# Minibinder variants against a Paenibacillus guanylyltransferase

The target is a probable molybdenum cofactor guanylyltransferase from Paenibacillus.

Target sequence: MLTGAILAGGQSRRMGGRHKGLLPFVNESIVERQIRTMKQLCAEVILVTNDPRSFLPILGSSIRIITDYIPGKGPLSGMHAALTLATHSDIWVVGCDMPLISSTVAEQLWKVKRERRSAAAIPSAAGKLHPLHGVYDKRSAGEIEKLLDIKEYRVMTFLNRICYYGVDTQQLEQTDEQLSCVTNVNTPEEYERILSLYDAASASQT

Starting binder: GDRDRDRDKKEKKRKKFLKRVIKNQAETIVDLLKIAKEKAEEDGKKTYEEYAKEYIKIFLKNFKDSLSYVPKQ

Folding the sequences together gives this model.
Amino acid sequence: MLTGAILAGGQSRRMGGRHKGLLPFVNESIVERQIRTMKQLCAEVILVTNDPRSFLPILGSSIRIITDYIPGKGPLSGMHAALTLATHSDIWVVGCDMPLISSTVAEQLWKVKRERRSAAAIPSAAGKLHPLHGVYDKRSAGEIEKLLDIKEYRVMTFLNRICYYGVDTQQLEQTDEQLSCVTNVNTPEEYERILSLYDAASASQT
Amino acid sequence: GDRDRDRDKKEKKRKKFLKRVIKNQAETIVDLLKIAKEKAEEDGKKTYEEYAKEYIKIFLKNFKDSLSYVPKQ
Repeated sequence: MLTGAILAGGQSRRMGGRHKGLLPFVNESIVERQIRTMKQLCAEVILVTNDPRSFLPILGSSIRIITDYIPGKGPLSGMHAALTLATHSDIWVVGCDMPLISSTVAEQLWKVKRERRSAAAIPSAAGKLHPLHGVYDKRSAGEIEKLLDIKEYRVMTFLNRICYYGVDTQQLEQTDEQLSCVTNVNTPEEYERILSLYDAASASQT
Repeated sequence: GDRDRDRDKKEKKRKKFLKRVIKNQAETIVDLLKIAKEKAEEDGKKTYEEYAKEYIKIFLKNFKDSLSYVPKQ
């Protein structure tokens, strides 16, 4: 069984006065789209946030909403909470600023993790690892905790302390590179461009 | 340095952190009640009390989960 975890904390979580995860994407918010996508594969979905007021009225009881009381420490704090509190041994971890996450890619990562008996399977595109969108072992929460105890917050430092496997996912995503499952939205210009490209791609398929 | 001083510092830091968590929860409850009132007035599908009970029930369930994450040191 797989747990899906959405990291909705951190310092760059707002855009235009709105939480990035609540930006519209077609007919729903990014987070609502992520939850719908994760439910295709995951038995459970967790959202980790330091602002439950923004999410709870919208999402209701459809998922677990976990408050991260250690804000501003990067994604490792949210990952630690997700891995610690997840019901299942394997956790698909994404950022709330990733509108195009893929359950097909996640399923392949999960398969590789099981086959290789690794602590994680991480997407690789053009030789670059994308730790957010990876599938992680719940038992790695202990290594994250050790790093947090010494105020080490870098994701790559965590990855260097576990056995992970990089998975080339480009062939699974026969789409524009800017429409990749690991694409994130950091600026209003990126948001508008990605939404425009997605609308154009969807229109050409109808 | 001194084991007792280090233990006392960690315990004091944990108590301060927990007090901040409790205050945050109280503020969140107040805000959820305001949102429930606004929602009831906006869409008319449920009463204020129905929305408030729904939000507070979900909040308390999620708070129980979040307590499991709070560092105990």

All structures and binding effects are computed rather than measured, and may be mistaken.

## T28->D

In terms of predicted binding, T28->D is neither a gain nor a loss. On the binder's first helix, aspartate turns a packing contact with target R53 into a salt bridge, while binder Y69 loses its hydrogen bond to the backbone of target S77. The two changes may offset each other. The starting design remains the current lead.

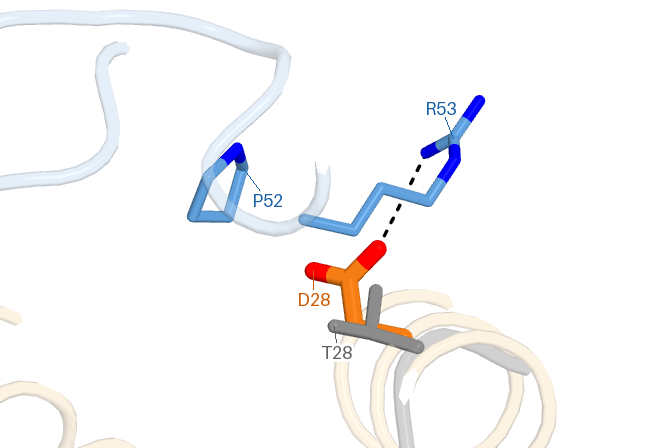
T28->D beside target P52 and R53, with the old side chain gray, the new one orange and target residues blue. These views use one predicted model apiece and draw its polar contacts as dashes; some don't hold up in repeat predictions, and the text doesn't count them.

## I58->Y

When introduced into this binder, I58->Y greatly improves predicted binding. On the second helix, tyrosine meets the same target residues as isoleucine: L56, G60 and S61. Its broad ring plausibly covers the surface around the glycine better. Nearby, binder N62 gains a hydrogen bond to target T67. This variant becomes the current lead.

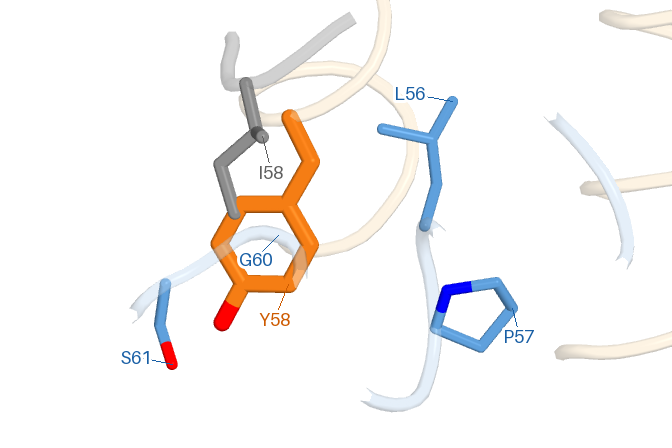
I58->Y with target L56, P57, G60 and S61.

## D31->P, L32->H and N62->Y

Together, D31->P, L32->H and N62->Y sharply weaken predicted binding and are dropped. The variant cannot be placed reliably on the target, so its contacts are unknown. In the current lead, D31 pairs with target R53, L32 rests on target R53, L56 and P57, and N62 hydrogen-bonds to target I65 and T67. Proline may also distort the first helix, but no single mutation can be blamed.

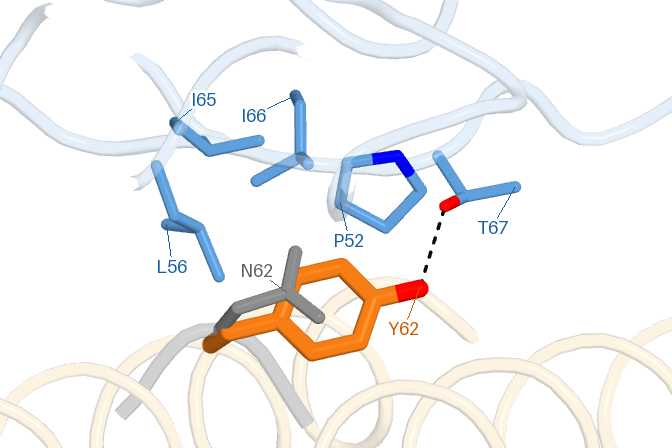
N62->Y with target P52, L56, I65, I66 and T67.

## Y55->R and Y58->E

Carrying Y55->R and Y58->E, the modelled complex appears far less stable than the current lead, which stays. Binder Y55 lies against target P57, whereas arginine finds no lasting partner. Glutamate at 58 keeps target G60 but loses L56 and S61, and the binder shifts. Charged side chains seem poorly suited to this largely nonpolar patch.

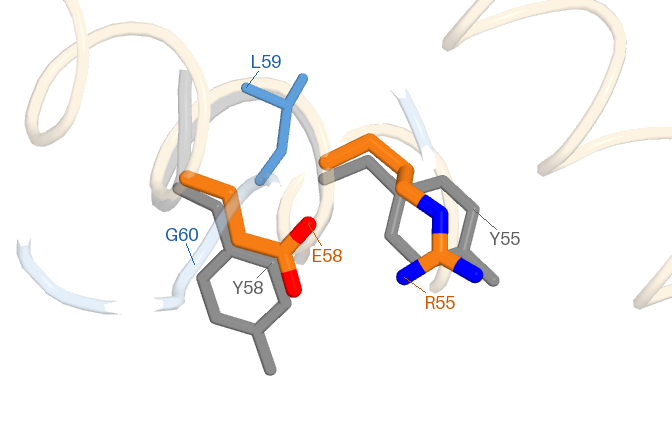
Y55->R and Y58->E near target L59 and G60, with the old binder overlaid on the new pose.

## R20->Y, F59->A and Q73->L

With R20->Y, F59->A and Q73->L included, the binder is expected to outbind the current lead. Neither R20 nor Q73 holds a steady contact, but Y20 on the first helix reaches target T67, and the terminal L73 meets target Y69. Position 59 only grazes target L56 with either side chain. The added packing may outweigh binder Q25's lost hydrogen bond to target Y69. All three mutations carry forward, their separate effects unresolved.

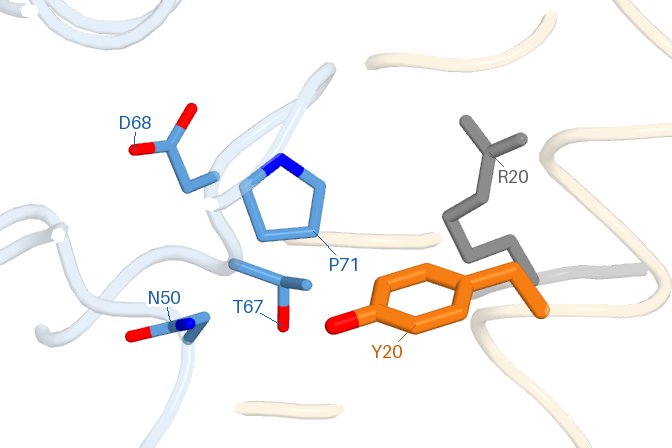
R20->Y near target N50, T67, D68 and P71, with the old binder overlaid on the new pose.

## D31->W and L32->Y

For predicted binding, D31->W with L32->Y is a large step backward, and neither is kept. No dependable binding arrangement emerges. Tryptophan cannot reproduce D31's salt bridge to target R53, and tyrosine may be too bulky where L32 fits against target L56 and P57.

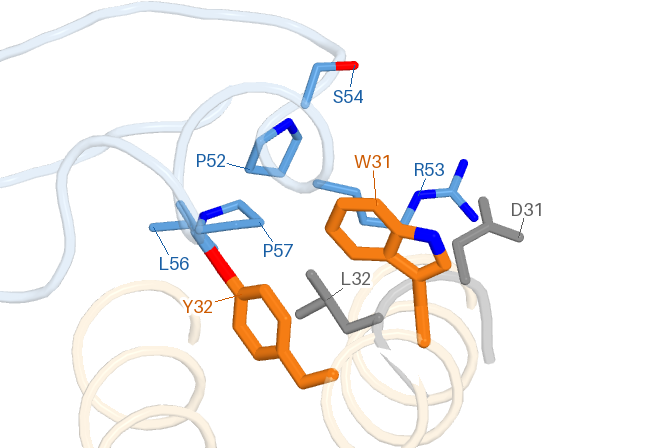
D31->W and L32->Y with target P52, R53, S54, L56 and P57.

## K13->Q, L32->D and I35->V

Introduced together, K13->Q, L32->D and I35->V severely impair predicted binding, leaving the binder's placement uncertain. Glutamine lacks the charge that pairs binder K13 with target E145 and D149. Aspartate at 32 would put a charge against nonpolar target L56 and P57, which is probably costly. Valine shortens a residue that only brushes the target. The current lead stands.

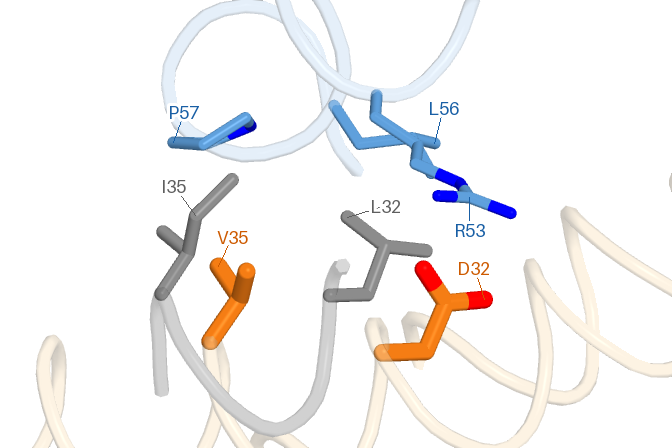
L32->D and I35->V with target R53, L56 and P57.

## N24->Q

N24->Q leaves predicted binding essentially unchanged and is not adopted here. On the first helix, asparagine skims target N50, P52 and T67, and the longer glutamine settles on no partner. Neither amide appears to contribute much in this setting.

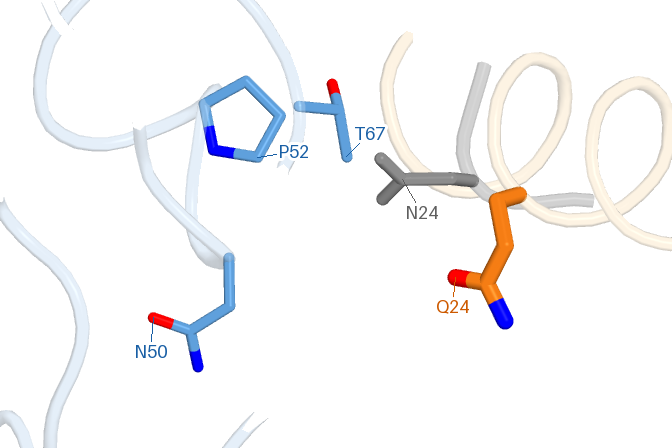
N24->Q with target N50, P52 and T67.

## N62->F

With N62->F, the modelled complex appears more stable than the current lead. Asparagine on the second helix touches target L56 and hydrogen-bonds to the backbone of target I65. Phenylalanine gives up that bond but spreads across target P52, L56, I65, I66 and T67, suggesting that this site rewards nonpolar packing. Binder K10 also gains a salt bridge to target E145. The mutation is kept.

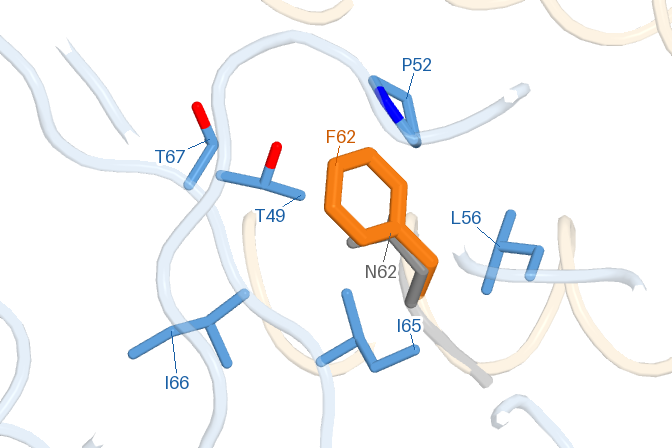
N62->F with target T49, P52, L56, I65, I66 and T67.

## K13->H and Y55->M

With K13->H and Y55->M included, the binder is expected to underperform the current lead, so both are dropped. Histidine hydrogen-bonds to target Y69 but loses lysine's salt bridges to target E145 and D149. Methionine preserves the contact with target P57. The lost charge pairing is a plausible cause, though this variant does not isolate it.

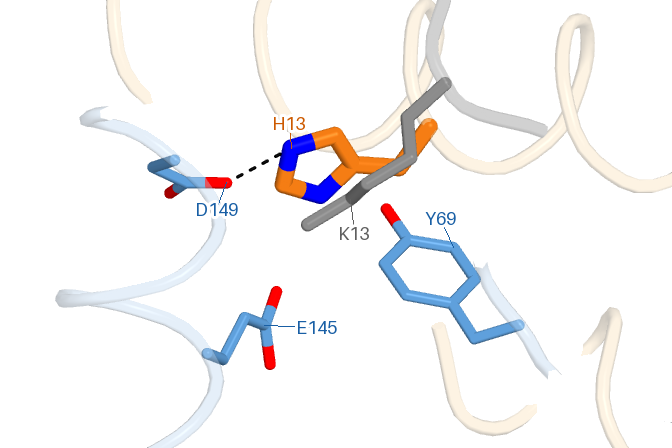
K13->H with target Y69, E145 and D149.

## D31->F, Y55->Q and D65->P

In predicted binding, the combination of D31->F, Y55->Q and D65->P is a major setback and is discarded. It yields no trustworthy pose. The mutations remove the aspartates that pair with target R53 and R64, along with the ring resting on target P57. Proline may additionally disrupt the second helix.

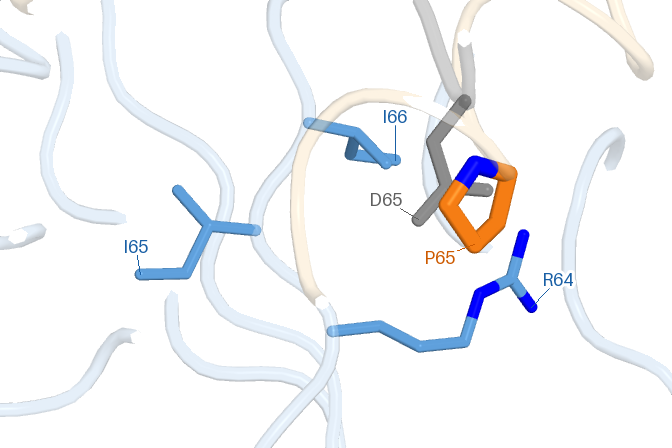
D65->P near target R64, I65 and I66, with the variant overlaid on the earlier design's pose.

## Y20->F, T28->E and Y69->L

In this binder, Y20->F, T28->E and Y69->L together impair predicted binding, and none is kept. Binder Y69, late in the second helix, hydrogen-bonds to target H80 and the backbone of target A81. Leucine keeps target Y69, T84 and L85 but cannot form those bonds, which may explain the decline. Position 20 moves from target P71 to target Y69, while position 28 stays on target P52.

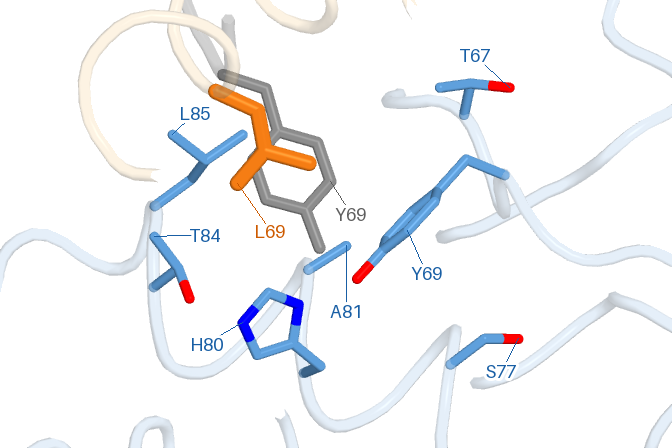
Binder Y69->L with target Y69, H80, A81, T84 and L85.

## F17->R and Y69->F

F17->R and Y69->F jointly weaken predicted binding, so the current lead stays. Arginine on the first helix gains a hydrogen bond to target Y69 but loses F17's contact with target T67. Phenylalanine at binder position 69 still meets target H80 and A81, without hydrogen-bonding to them. This again suggests that the tyrosine hydroxyl matters, although neither replacement is tested alone.

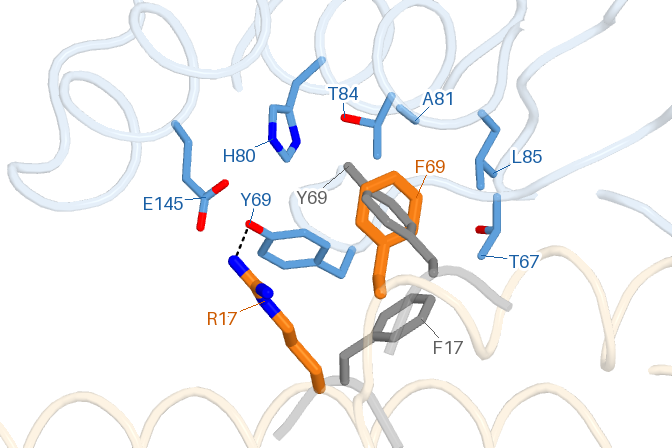
Binder F17->R and Y69->F with target T67, Y69, H80, A81 and T84.

## Y20->F, Y58->V and L73->Y

Carrying Y20->F, Y58->V and L73->Y, the modelled complex appears less stable, and the variant is set aside. Positions 20 and 58 keep their partners, though valine offers less surface than tyrosine. Binder Y73 reaches beyond target Y69 to I70, E145, L148 and D149, and hydrogen-bonds to target H80. Meanwhile, binder K13 loses target Y69 and E145, so the new contacts may come at the expense of existing ones.

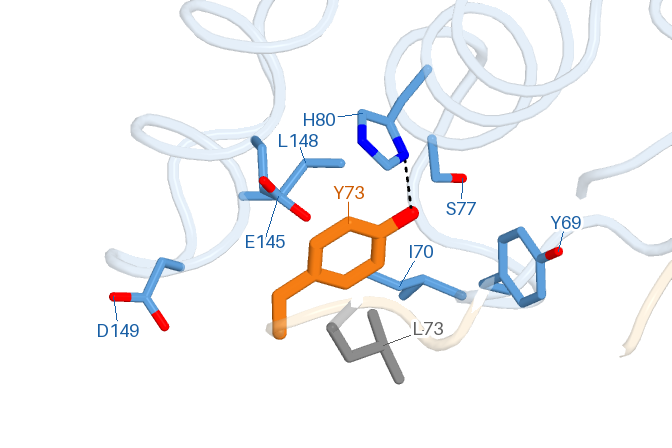
L73->Y near target Y69, I70, H80, E145, L148 and D149, with the old binder overlaid on the new pose.

## N24->Q and F62->L

With both N24->Q and F62->L, the binder is expected to outbind the current lead. Where N24 has no steady partner, Q24 lies against target P52 and T67 and hydrogen-bonds to the latter. Leucine at 62 covers less than phenylalanine, retaining target P52 and I66. Since N24->Q is neutral alongside N62, its value may depend on its neighbor, or leucine may simply fit better. Both mutations carry forward.

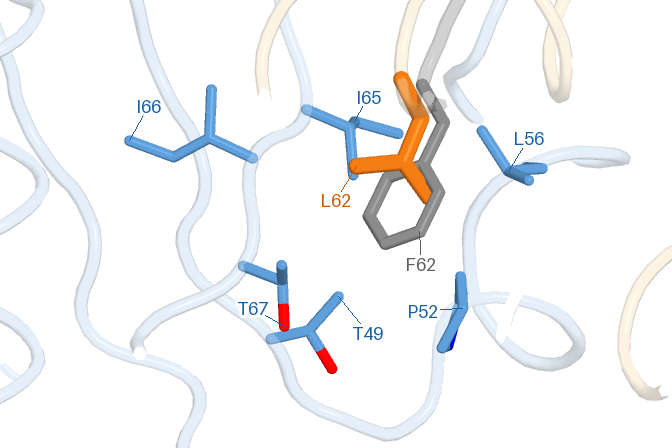
F62->L with target T49, P52, L56, I65, I66 and T67.

## D31->W, Y55->A and L73->Y

In terms of predicted binding, combining D31->W, Y55->A and L73->Y is a large step backward, and the current lead holds. As in every variant that replaces D31, the binder has no reliable placement. Losing the salt bridge to target R53 may contribute, as may removing the ring against target P57 or enlarging the residue beside target Y69.

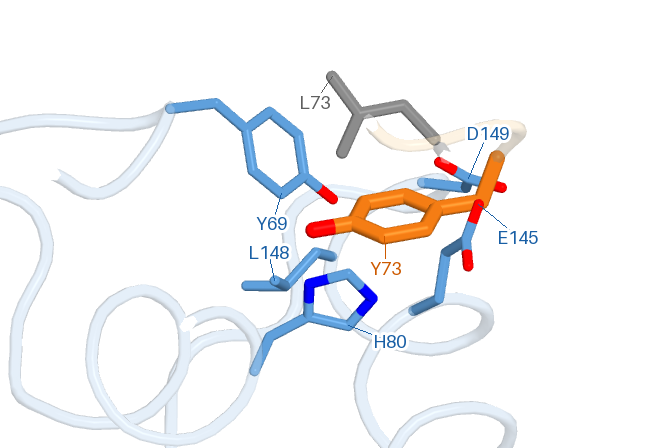
L73->Y near target Y69, H80, E145, L148 and D149, with the variant overlaid on the earlier design's pose.

## L73->Y

Introduced alone, L73->Y impairs predicted binding and is not kept. The terminal residue leaves target Y69 for target H80 and E145. Binder K13 again loses target Y69 and E145, and binder F17 loses target T67. The larger ring seems to compete with K13 for the same part of the target.

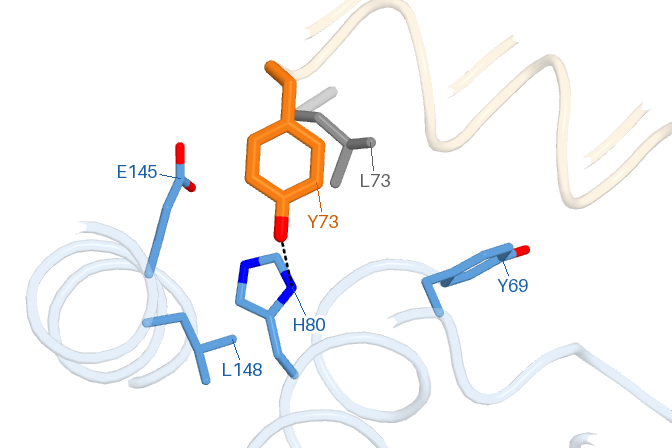
L73->Y with target Y69, H80, E145 and L148.

## D65->V

D65->V weakens predicted binding and is dropped. Valine preserves the contact with target I66 but loses the salt bridge to target R64, and binder Q24 loses its packing against target T67. The charge probably matters here, though valine's poor fit to helices could also contribute.

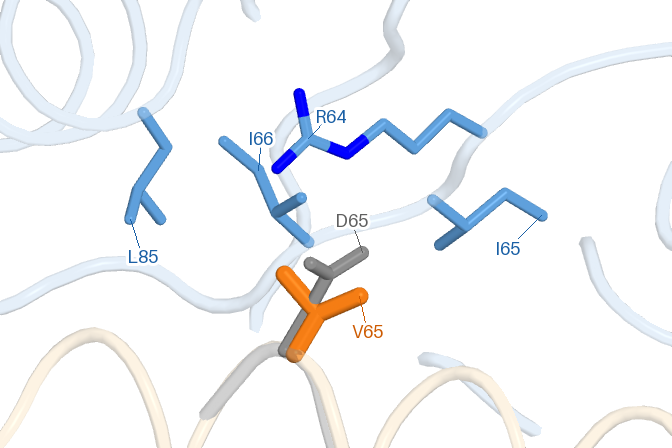
D65->V with target R64, I65, I66 and L85.

## The final design

The best design overall carries R20->Y, N24->Q, I58->Y, F59->A, N62->L and Q73->L. It is predicted to bind far better than the start, with a confidently modelled interface.

Final binder: GDRDRDRDKKEKKRKKFLKYVIKQQAETIVDLLKIAKEKAEEDGKKTYEEYAKEYIKYALKLFKDSLSYVPKL

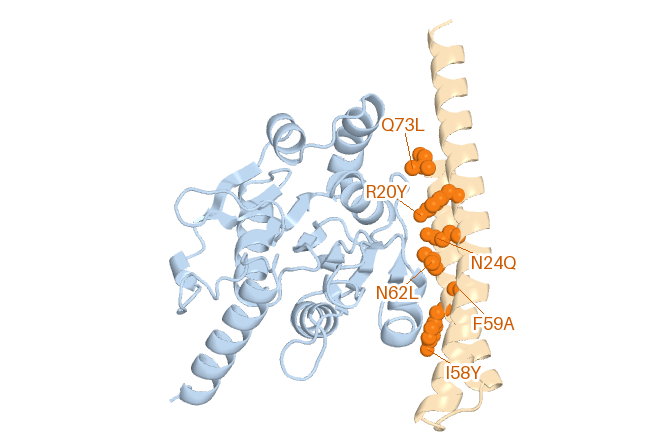
The final complex, with the target pale blue, the binder pale orange and side chains that differ from the start as orange spheres.

## What this target wants from a binder

The predictions favor nonpolar coverage of the target from P52 to I66. Tyrosine at binder position 58, over target L56, G60 and S61, gives the largest gain from a single mutation. Binder position 62 prefers leucine or phenylalanine to asparagine, while binder L32, I35 and Y55 cover target P57. Binder F17 and L73 flank target Y69. Binder Y20 and Q24 add hydrogen bonds to target N50 and T67, though they appear in improved variants only alongside other mutations.

Around this packing, the favored designs keep complementary charges: binder D31 with target R53, binder D65 with target R64, and binder K13 with target E145 and D149. They also retain binder Y69, which hydrogen-bonds to target H80 and A81.

The predictions argue directly against valine at binder position 65 and tyrosine at 73. On the weaker evidence of combined mutations, they also disfavor replacing binder K13, D31, L32, Y55 or Y69, putting charges against target L56 and P57, and placing proline within either helix.